The starting design is an antibody Fv modelled against a bacterial L-dopachrome isomerase.

Target sequence: MPFIKVQTNQKVKKEEELLKKLSAEMAEQLGKPESYIMTALEAELKMTFGGSTEKTAFIEVKSIGLKQSMTEELSQFICEFMEKELEIEQDRIYIEFADAPGAMWGWDGGTF

Starting design: VH: EVTLKESGPALVKPTQTLTLTCTFSGFSLTTAGYIVGWIRQPPGKALEWLANIESGGTKSYNPSLKNRLTISKDTSKNQVVLTMTNMDPVDTATYYCARNYTNGMDVWGQGTMVTVSS VL: DIQMTQSPSSLSASVGDRVTITCLASEDVEGLLAWYQQKPGKAPKLLIYANHELMSGVPSRFSGSGSGTDYTLTISSLQPEDFATYYCQQQLLEPWTFGGGTKVEIK

Modelled complex:
């Protein structure tokens, strides 16, 4: 039940392809079926980081059962992905990880 | 009405490759959210998950068997195929295919018994 | 891998008895737990998914409870047709692991 959202000031040439690639790779990293993964992209935003308008991104990763022990490896993976795909320096990327119990995650008129 | 049915050989010799076909109806593996998985059960023993293939084409495998398993689908025929290499007598089991949609495997095939012996 | 330990491995009970089956996970599975019933010579049947969601057509005498690592299947009033083996399965992380099963015998 993961949701990954990317916000960036960068233009993304093939947005749908980026989201599909992120979805497949994050499914592997999270150990969950890709069928339960949602990805979203907001590109060309007005953003600053450290007072600078240079390339930057903010990523949210929300999931049922996202354990703190997973976050360092996920951070490394996501930062490498953003640098490779969007040419954003890793030190200009913030990631927020959020764990949710199944009871706090809704789907199809119910919760988990 | 959703159904799945396994087909393949009942007897395989050690070292041979097992190929199993799951033929299903009542749903399509092109629609988001559906997964077809393979599970086996040795006689008198517990269930063991083997592999999944998803409507989007993503595959996953039990790490203990990853080198030996290949899963694929033919969405035009509503079929999923599992290949397992280097069969051994310990792989003797009933093999099931099943659909997953609701975080549970909600529809199962009847199973096919595969015996591995000389 | 997340290990699933069921207890007891078998039990005998009378029609009308309340039966409980326990599933212990080696780590928190966040309620992403399914229960299956399997009769001899048949495929497993999904009873409960997401710990507490009863499948359509499954009698209301079946219920799931628990959280974290400890989960329970309850049959509130055992019926003759409930003679079967019951399995839990976690679906938090692949590989999707099953418990060892609990065989329920009717006296």
């Amino acid at each position: 039940m993961p949701f990954i959202k990317v916000q960036t000031n960068q233009k993304v040439k093939k947005e749908e392809e980026l989201l599909k690639k992120l979805s497949a790779e994050m499914a592997e990293q999270l150990g969950k079926p890709e069928s339960y993964i949602m990805t979203a992209l907001e590109a060309e935003l007005k953003m600053t980081f450290g007072g600078s308008t240079e390339k930057t991104a903010f990523i949210e990763v929300k999931s049922i059962g996202l354990k703190q022990s997973m976050t360092e490896e996920l951070s490394q993976f996501i930062c490498e992905f953003m640098e490779k795909e969007l040419e954003i320096e890793q030190d200009r990327i913030y990631i927020e990880f959020a764990d949710a119990p199944g009871a706090m995650w809704g789907w199809d008129g119910g919760t988990f | 009405e959703v159904t799945l049915k396994e087909s393949g050989p009942a007897l395989v010799k050690p070292t041979q490759t097992l190929t199993l076909t799951c033929t299903f109806s009542g749903f399509s593996l092109t629609t988001a959210g559906y997964i077809v998985g393979w599970i086996r059960q040795p006689p008198g023993k517990a269930l063991e998950w083997l592999a999944n293939i998803e409507s989007g084409g993503t595959k996953s495998y039990n790490p203990s068997l990853k080198n030996r398993l290949t899963i694929s689908k033919d969405t035009s025929k509503n079929q999923v195929v599992l290949t397992m290499t280097n069969m051994d007598p310990v792989d003797t089991a009933t093999y099931y295919c099943a659909r997953n949609y609701t975080n549970g495997m909600d529809v199962w095939g009847q199973g096919t018994m595969v015996t591995v012996s000389s | 891998d997340i290990q699933m330990t069921q207890s007891p491995s078998s039990l005998s009970a009378s029609v009308g008895d309340r039966v409980t089956i326990t599933c212990l996970a080696s780590e928190d599975v966040e309620g992403l737990l399914a229960w299956y019933q399997q009769k001899p010579g048949k495929a497993p049947k999904l009873l409960i998914y997401a710990n507490h969601e009863l499948m359509s057509g499954v009698p209301s005498r079946f219920s799931g409870s628990g959280s974290g690592t400890d989960y329970t299947l309850t049959i509130s009033s055992l019926q003759p047709e409930d003679f079967a083996t019951y399995y839990c399965q976690q679906q938090l992380l692949e590989p999707w692991t099953f418990g060892g099963g609990t065989k329920v015998e009717i006296k």

Binder residues are marked HC (heavy chain) or LC (light chain), and unmarked residues belong to the target. Numbering runs sequentially along each chain rather than following an antibody scheme.

HC Ile35, HC Glu54 and HC Thr58 sit against the target stretch from Pro33 to Tyr36, while CDR-L3 lies along Gly31 to Pro33. CDR-H3 reaches Tyr36, Trp107 and Phe112, and CDR-L1 meets the region around Ile64. LC Leu32 and LC Ala50 also rest against Phe112. Nothing here comes from the lab: structures and outcomes alike are computed predictions.

## HC position 103

What happens on changing HC asparagine 103 to phenylalanine in CDR-H3? The substitution is predicted to improve binding and is carried forward in the working design.

Asparagine touches Phe112, whereas the ring also reaches Tyr36 and Trp107. Nearby, HC Asn100 loses its hydrogen bond to Tyr36 and LC Glu27 gains a salt bridge to Lys67. A large nonpolar side chain probably suits this aromatic cluster.

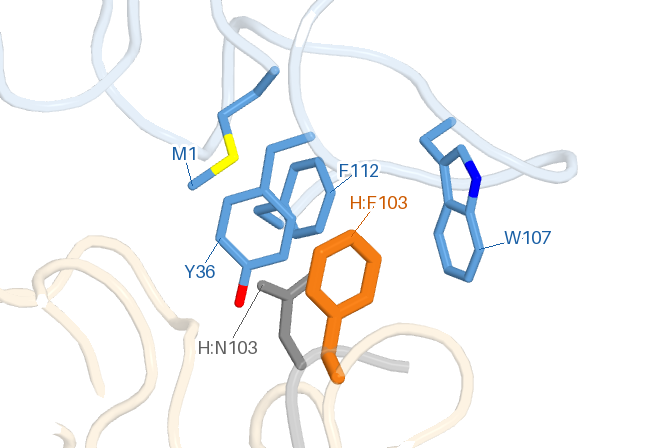
HC asparagine 103 (gray) to phenylalanine (orange), with target Tyr36, Trp107 and Phe112 in blue. These views use one predicted model apiece and draw its polar contacts as dashes; the text counts only contacts that most of the models share.

## LC position 53

How does LC glutamate 53 to arginine fare in CDR-L2? Computed binding goes up, and arginine joins the working design.

Glutamate has no lasting contact with the target. Arginine forms a salt bridge with Asp108, lies against Trp107 and hydrogen-bonds to the backbones of Trp107 and Thr111. Its positive charge appears to complement this loop.

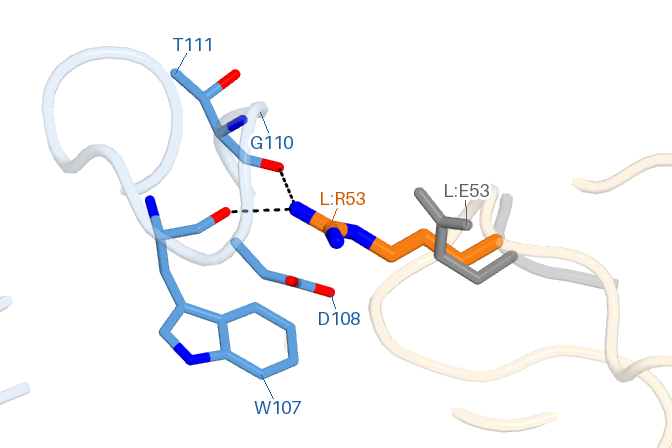
LC glutamate 53 to arginine, with Trp107, Asp108 and Thr111.

## LC position 27

What follows from LC glutamate 27 to asparagine in CDR-L1? The variant ranks about the same, so glutamate stays.

The salt bridge to Lys67 gives way to a glancing contact. That charge pair apparently contributes little, perhaps because water competes for both partners.

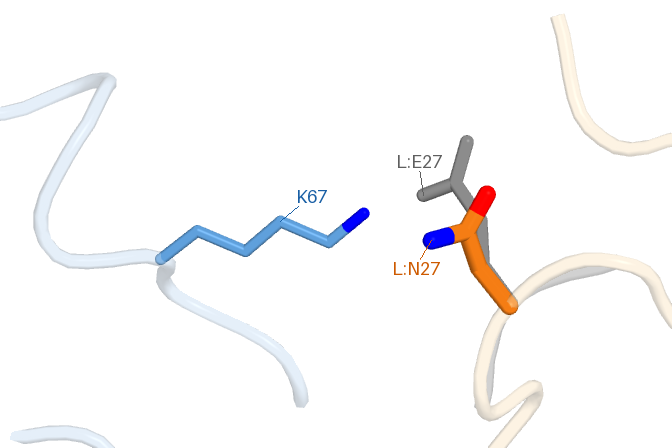
LC glutamate 27 to asparagine, beside Lys67.

## HC position 103 again

What does HC phenylalanine 103 to alanine do? It is predicted to destabilize the complex greatly, and phenylalanine is retained.

Packing against Met1, Tyr36, Trp107 and Phe112 disappears, and alanine offers only a backbone hydrogen bond to Tyr36. New hydrogen bonds elsewhere do not compensate, which suggests that filling this space is what matters.

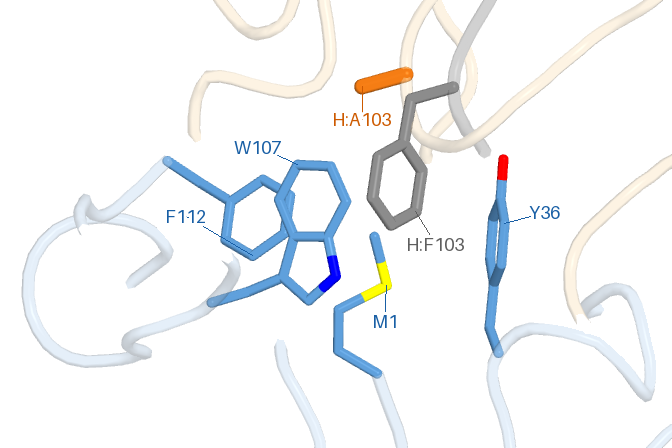
HC phenylalanine 103 to alanine, with Met1, Tyr36, Trp107 and Phe112.

## LC position 30

How does CDR-L1 respond to LC glutamate 30 to aspartate? Computed binding holds steady, and the working design is unchanged.

The shorter acid still touches Ile64 but loses the hydrogen bond to the Gly102 backbone, so that bond seems dispensable.

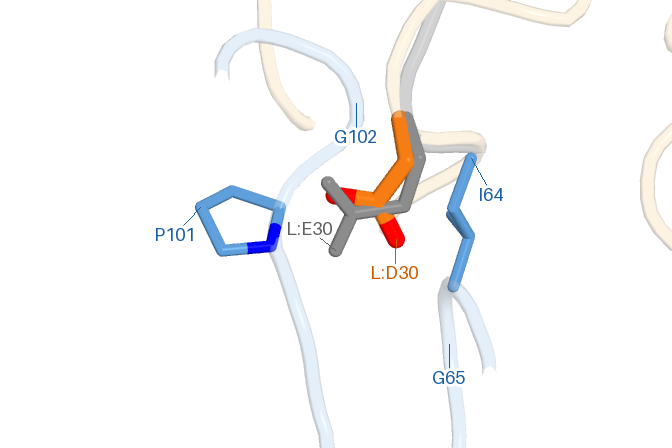
LC glutamate 30 to aspartate, near Ile64 and Gly102.

## HC position 54

What is the effect of HC glutamate 54 to leucine in CDR-H2? This variant ranks far worse and is set aside.

Glutamate rests against Pro33 and Glu34 and hydrogen-bonds to the backbones of Glu34 and Ser35. Leucine touches Glu34 and Ser35 but cannot make those bonds. Backbone NH groups are often exposed where a helix begins, which likely explains the preference for a carboxylate here.

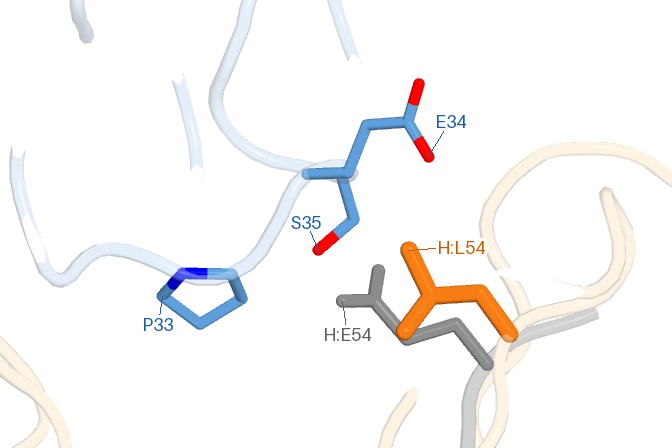
HC glutamate 54 to leucine, with Pro33, Glu34 and Ser35.

## LC position 31

What comes of LC glycine 31 to threonine in CDR-L1? It is predicted to impair binding, so glycine remains.

Glycine only grazes Phe112, while threonine presses against it and hydrogen-bonds to its backbone. These added contacts do not explain the decline. The binder loop may need a conformation that glycine adopts more easily.

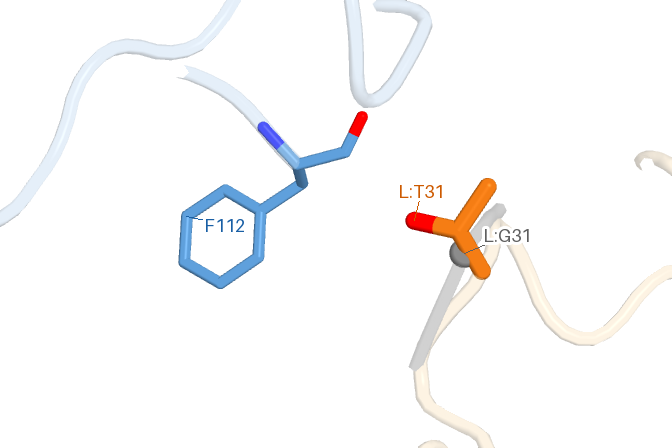
LC glycine 31 to threonine, beside Phe112.

## LC position 96

Where does LC tryptophan 96 to methionine, in CDR-L3, rank? It comes out about level with the working design, which keeps tryptophan.

Methionine preserves the contact with Pro33 and adds one with Tyr36. A flexible nonpolar chain can apparently stand in for the ring.

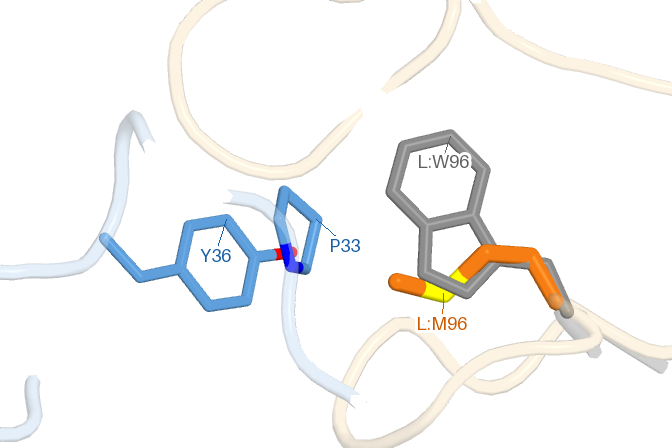
LC tryptophan 96 to methionine, with Pro33 and Tyr36.

## LC position 94

What happens with LC glutamate 94 to phenylalanine in CDR-L3? The substitution is predicted to stabilize the complex and is carried forward.

Both residues touch Pro33 and make a main-chain hydrogen bond with Gly31, but the ring also covers Gly31 and Lys32. This broader packing probably accounts for the gain, even as LC Arg53 loses its bond to Thr111.

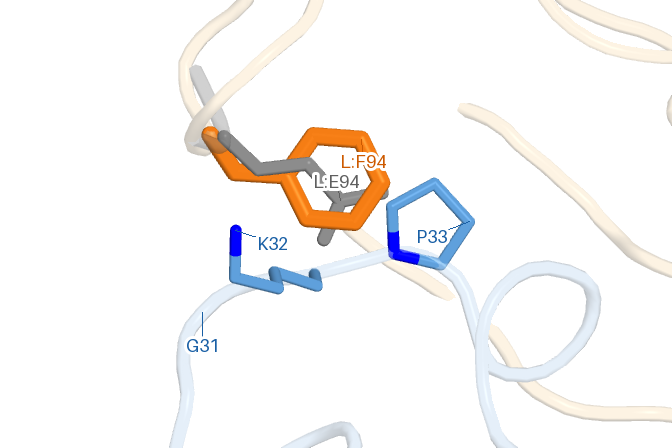
LC glutamate 94 to phenylalanine, with Gly31, Lys32 and Pro33.

## LC position 96 again

How does LC tryptophan 96 to leucine compare? Computed binding goes down, and tryptophan stays.

Leucine loses the contact with Pro33 and finds no stable replacement. Since methionine keeps that contact and is tolerated, reach seems to matter here as well as nonpolar character.

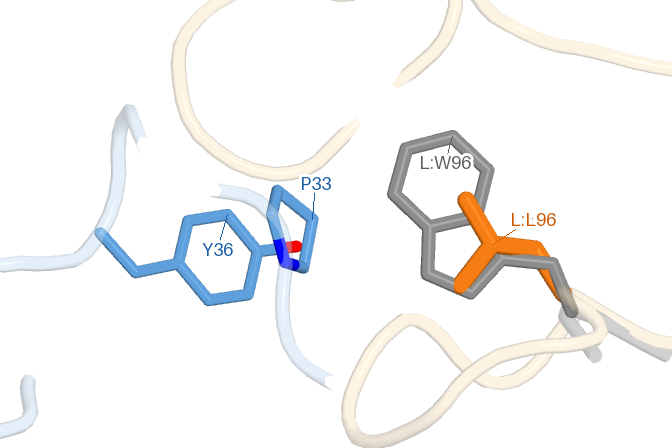
LC tryptophan 96 to leucine, with Pro33 and Tyr36.

## HC position 58

What does HC threonine 58 to serine do in CDR-H2? Predicted binding is essentially unchanged, and threonine is kept.

Either hydroxyl hydrogen-bonds to Glu34. Serine gives up the packing against that residue, so threonine's methyl group appears to add little.

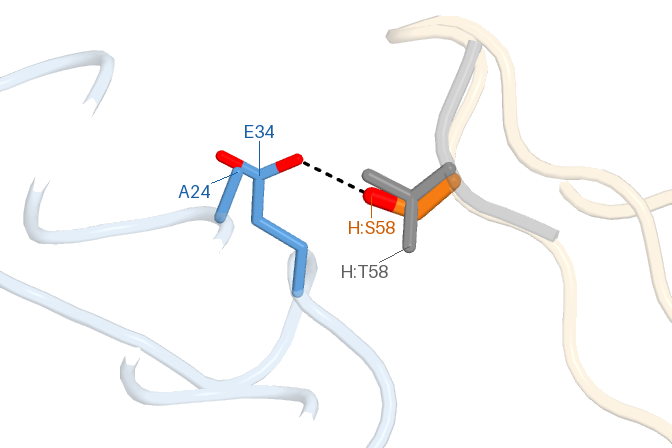
HC threonine 58 to serine, with Ala24 and Glu34.

## LC position 52

How does LC histidine 52 to threonine play out in CDR-L2? It ranks much the same and is not adopted.

Histidine merely brushes Thr111 and Phe112, and threonine makes no persistent contact, so there is probably little to lose in this setting.

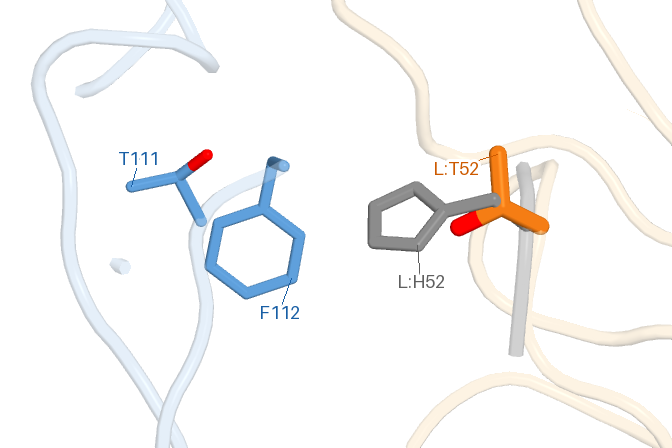
LC histidine 52 to threonine, near Thr111 and Phe112.

## LC position 92

What results from LC leucine 92 to tyrosine in CDR-L3? Computed binding scarcely moves, leaving leucine in place.

Leucine's backbone hydrogen bond to Lys32 is exchanged for bonds from tyrosine to the backbones of Ile64 and Gly65. The gain and loss may cancel.

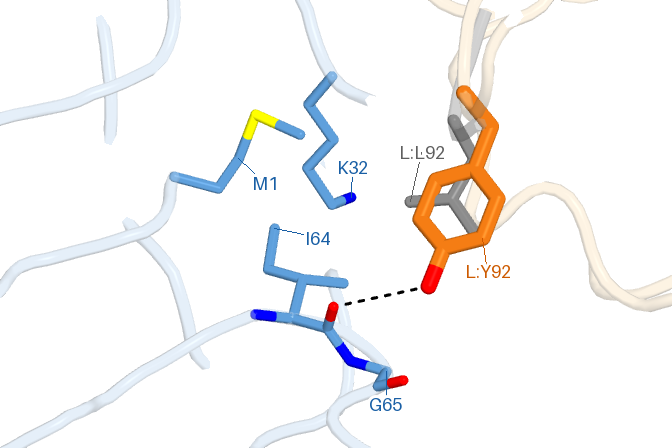
LC leucine 92 to tyrosine, with Lys32, Ile64 and Gly65.

## LC position 94 again

What about LC phenylalanine 94 to threonine? It is predicted to impair binding severely, so phenylalanine remains.

Threonine keeps the main-chain bond to Gly31 and adds a side-chain bond to the same residue, but the packing across Gly31, Lys32 and Pro33 is gone. As with glutamate, a polar side chain seems a poor substitute for the ring's broad face.

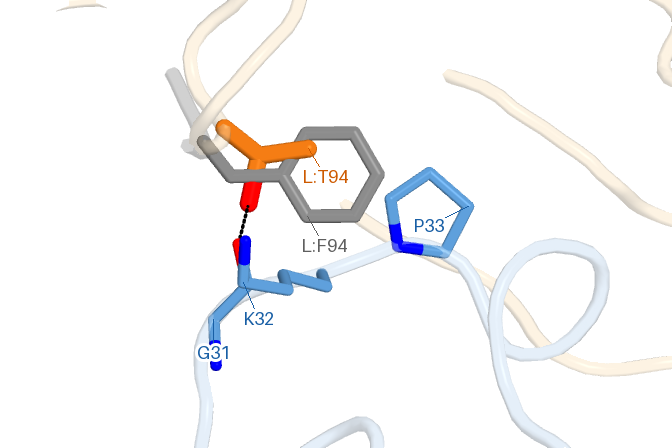
LC phenylalanine 94 to threonine, with Gly31, Lys32 and Pro33.

## LC position 30 again

What follows from LC glutamate 30 to glycine? The variant ranks better and becomes the working design.

Glutamate touches Ile64 and Pro101 and bonds to the Gly102 backbone, whereas glycine hardly meets the target. Other residues gain, however: LC Leu32 reaches Ile64, and LC Asn51 and LC His52 hydrogen-bond to the backbones of Phe112 and Thr111, respectively. Removing the side chain may let the light chain settle closer. It may also ease repulsion from Asp99, which lies nearby in the starting design. Aspartate, which keeps both a side chain and the charge, brings no such benefit.

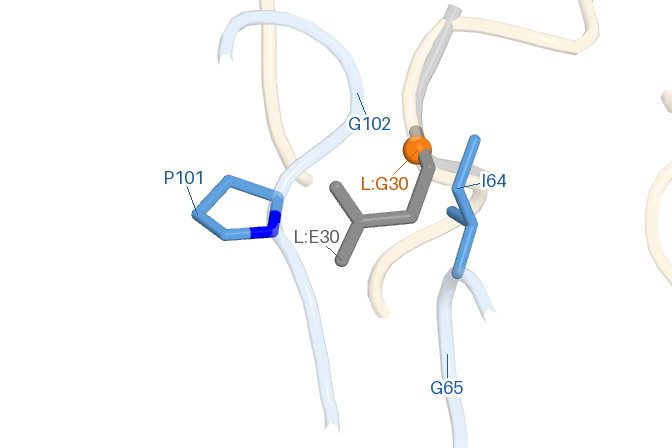
LC glutamate 30 to glycine, with Ile64, Pro101 and Gly102.

## The resulting design

The best design overall ranks far better than the start and has a confidently predicted interface. It combines HC Phe103, LC Arg53, LC Phe94 and LC Gly30.

Final sequence: VH: EVTLKESGPALVKPTQTLTLTCTFSGFSLTTAGYIVGWIRQPPGKALEWLANIESGGTKSYNPSLKNRLTISKDTSKNQVVLTMTNMDPVDTATYYCARNYTFGMDVWGQGTMVTVSS VL: DIQMTQSPSSLSASVGDRVTITCLASEDVGGLLAWYQQKPGKAPKLLIYANHRLMSGVPSRFSGSGSGTDYTLTISSLQPEDFATYYCQQQLLFPWTFGGGTKVEIK

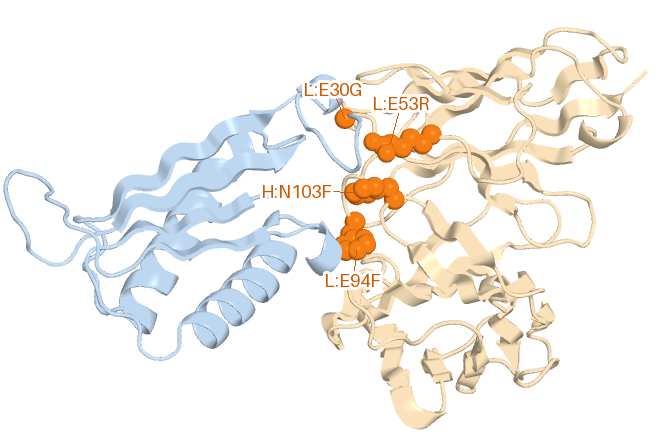
The whole final complex, with the target pale blue, the binder pale orange and side chains that differ from the start as orange spheres.

The predictions favor aromatic rings at HC 103, among Tyr36, Trp107 and Phe112, and at LC 94, over Gly31 to Pro33. They also favor a hydrogen-bond acceptor such as glutamate at HC 54 for the backbone of Glu34 and Ser35. Arginine at LC 53 facing Asp108, a nonpolar side chain at LC 96 long enough to reach Pro33, and glycines at LC 30 and LC 31 support these anchors. LC 27, LC 52, LC 92 and HC 58 tolerate the substitutions tried.

For predicted binding, avoid small or polar residues in place of either phenylalanine, leucine at HC 54 or LC 96, acids at LC 30 or LC 53, and added bulk at LC 31, even when it brings an extra hydrogen bond.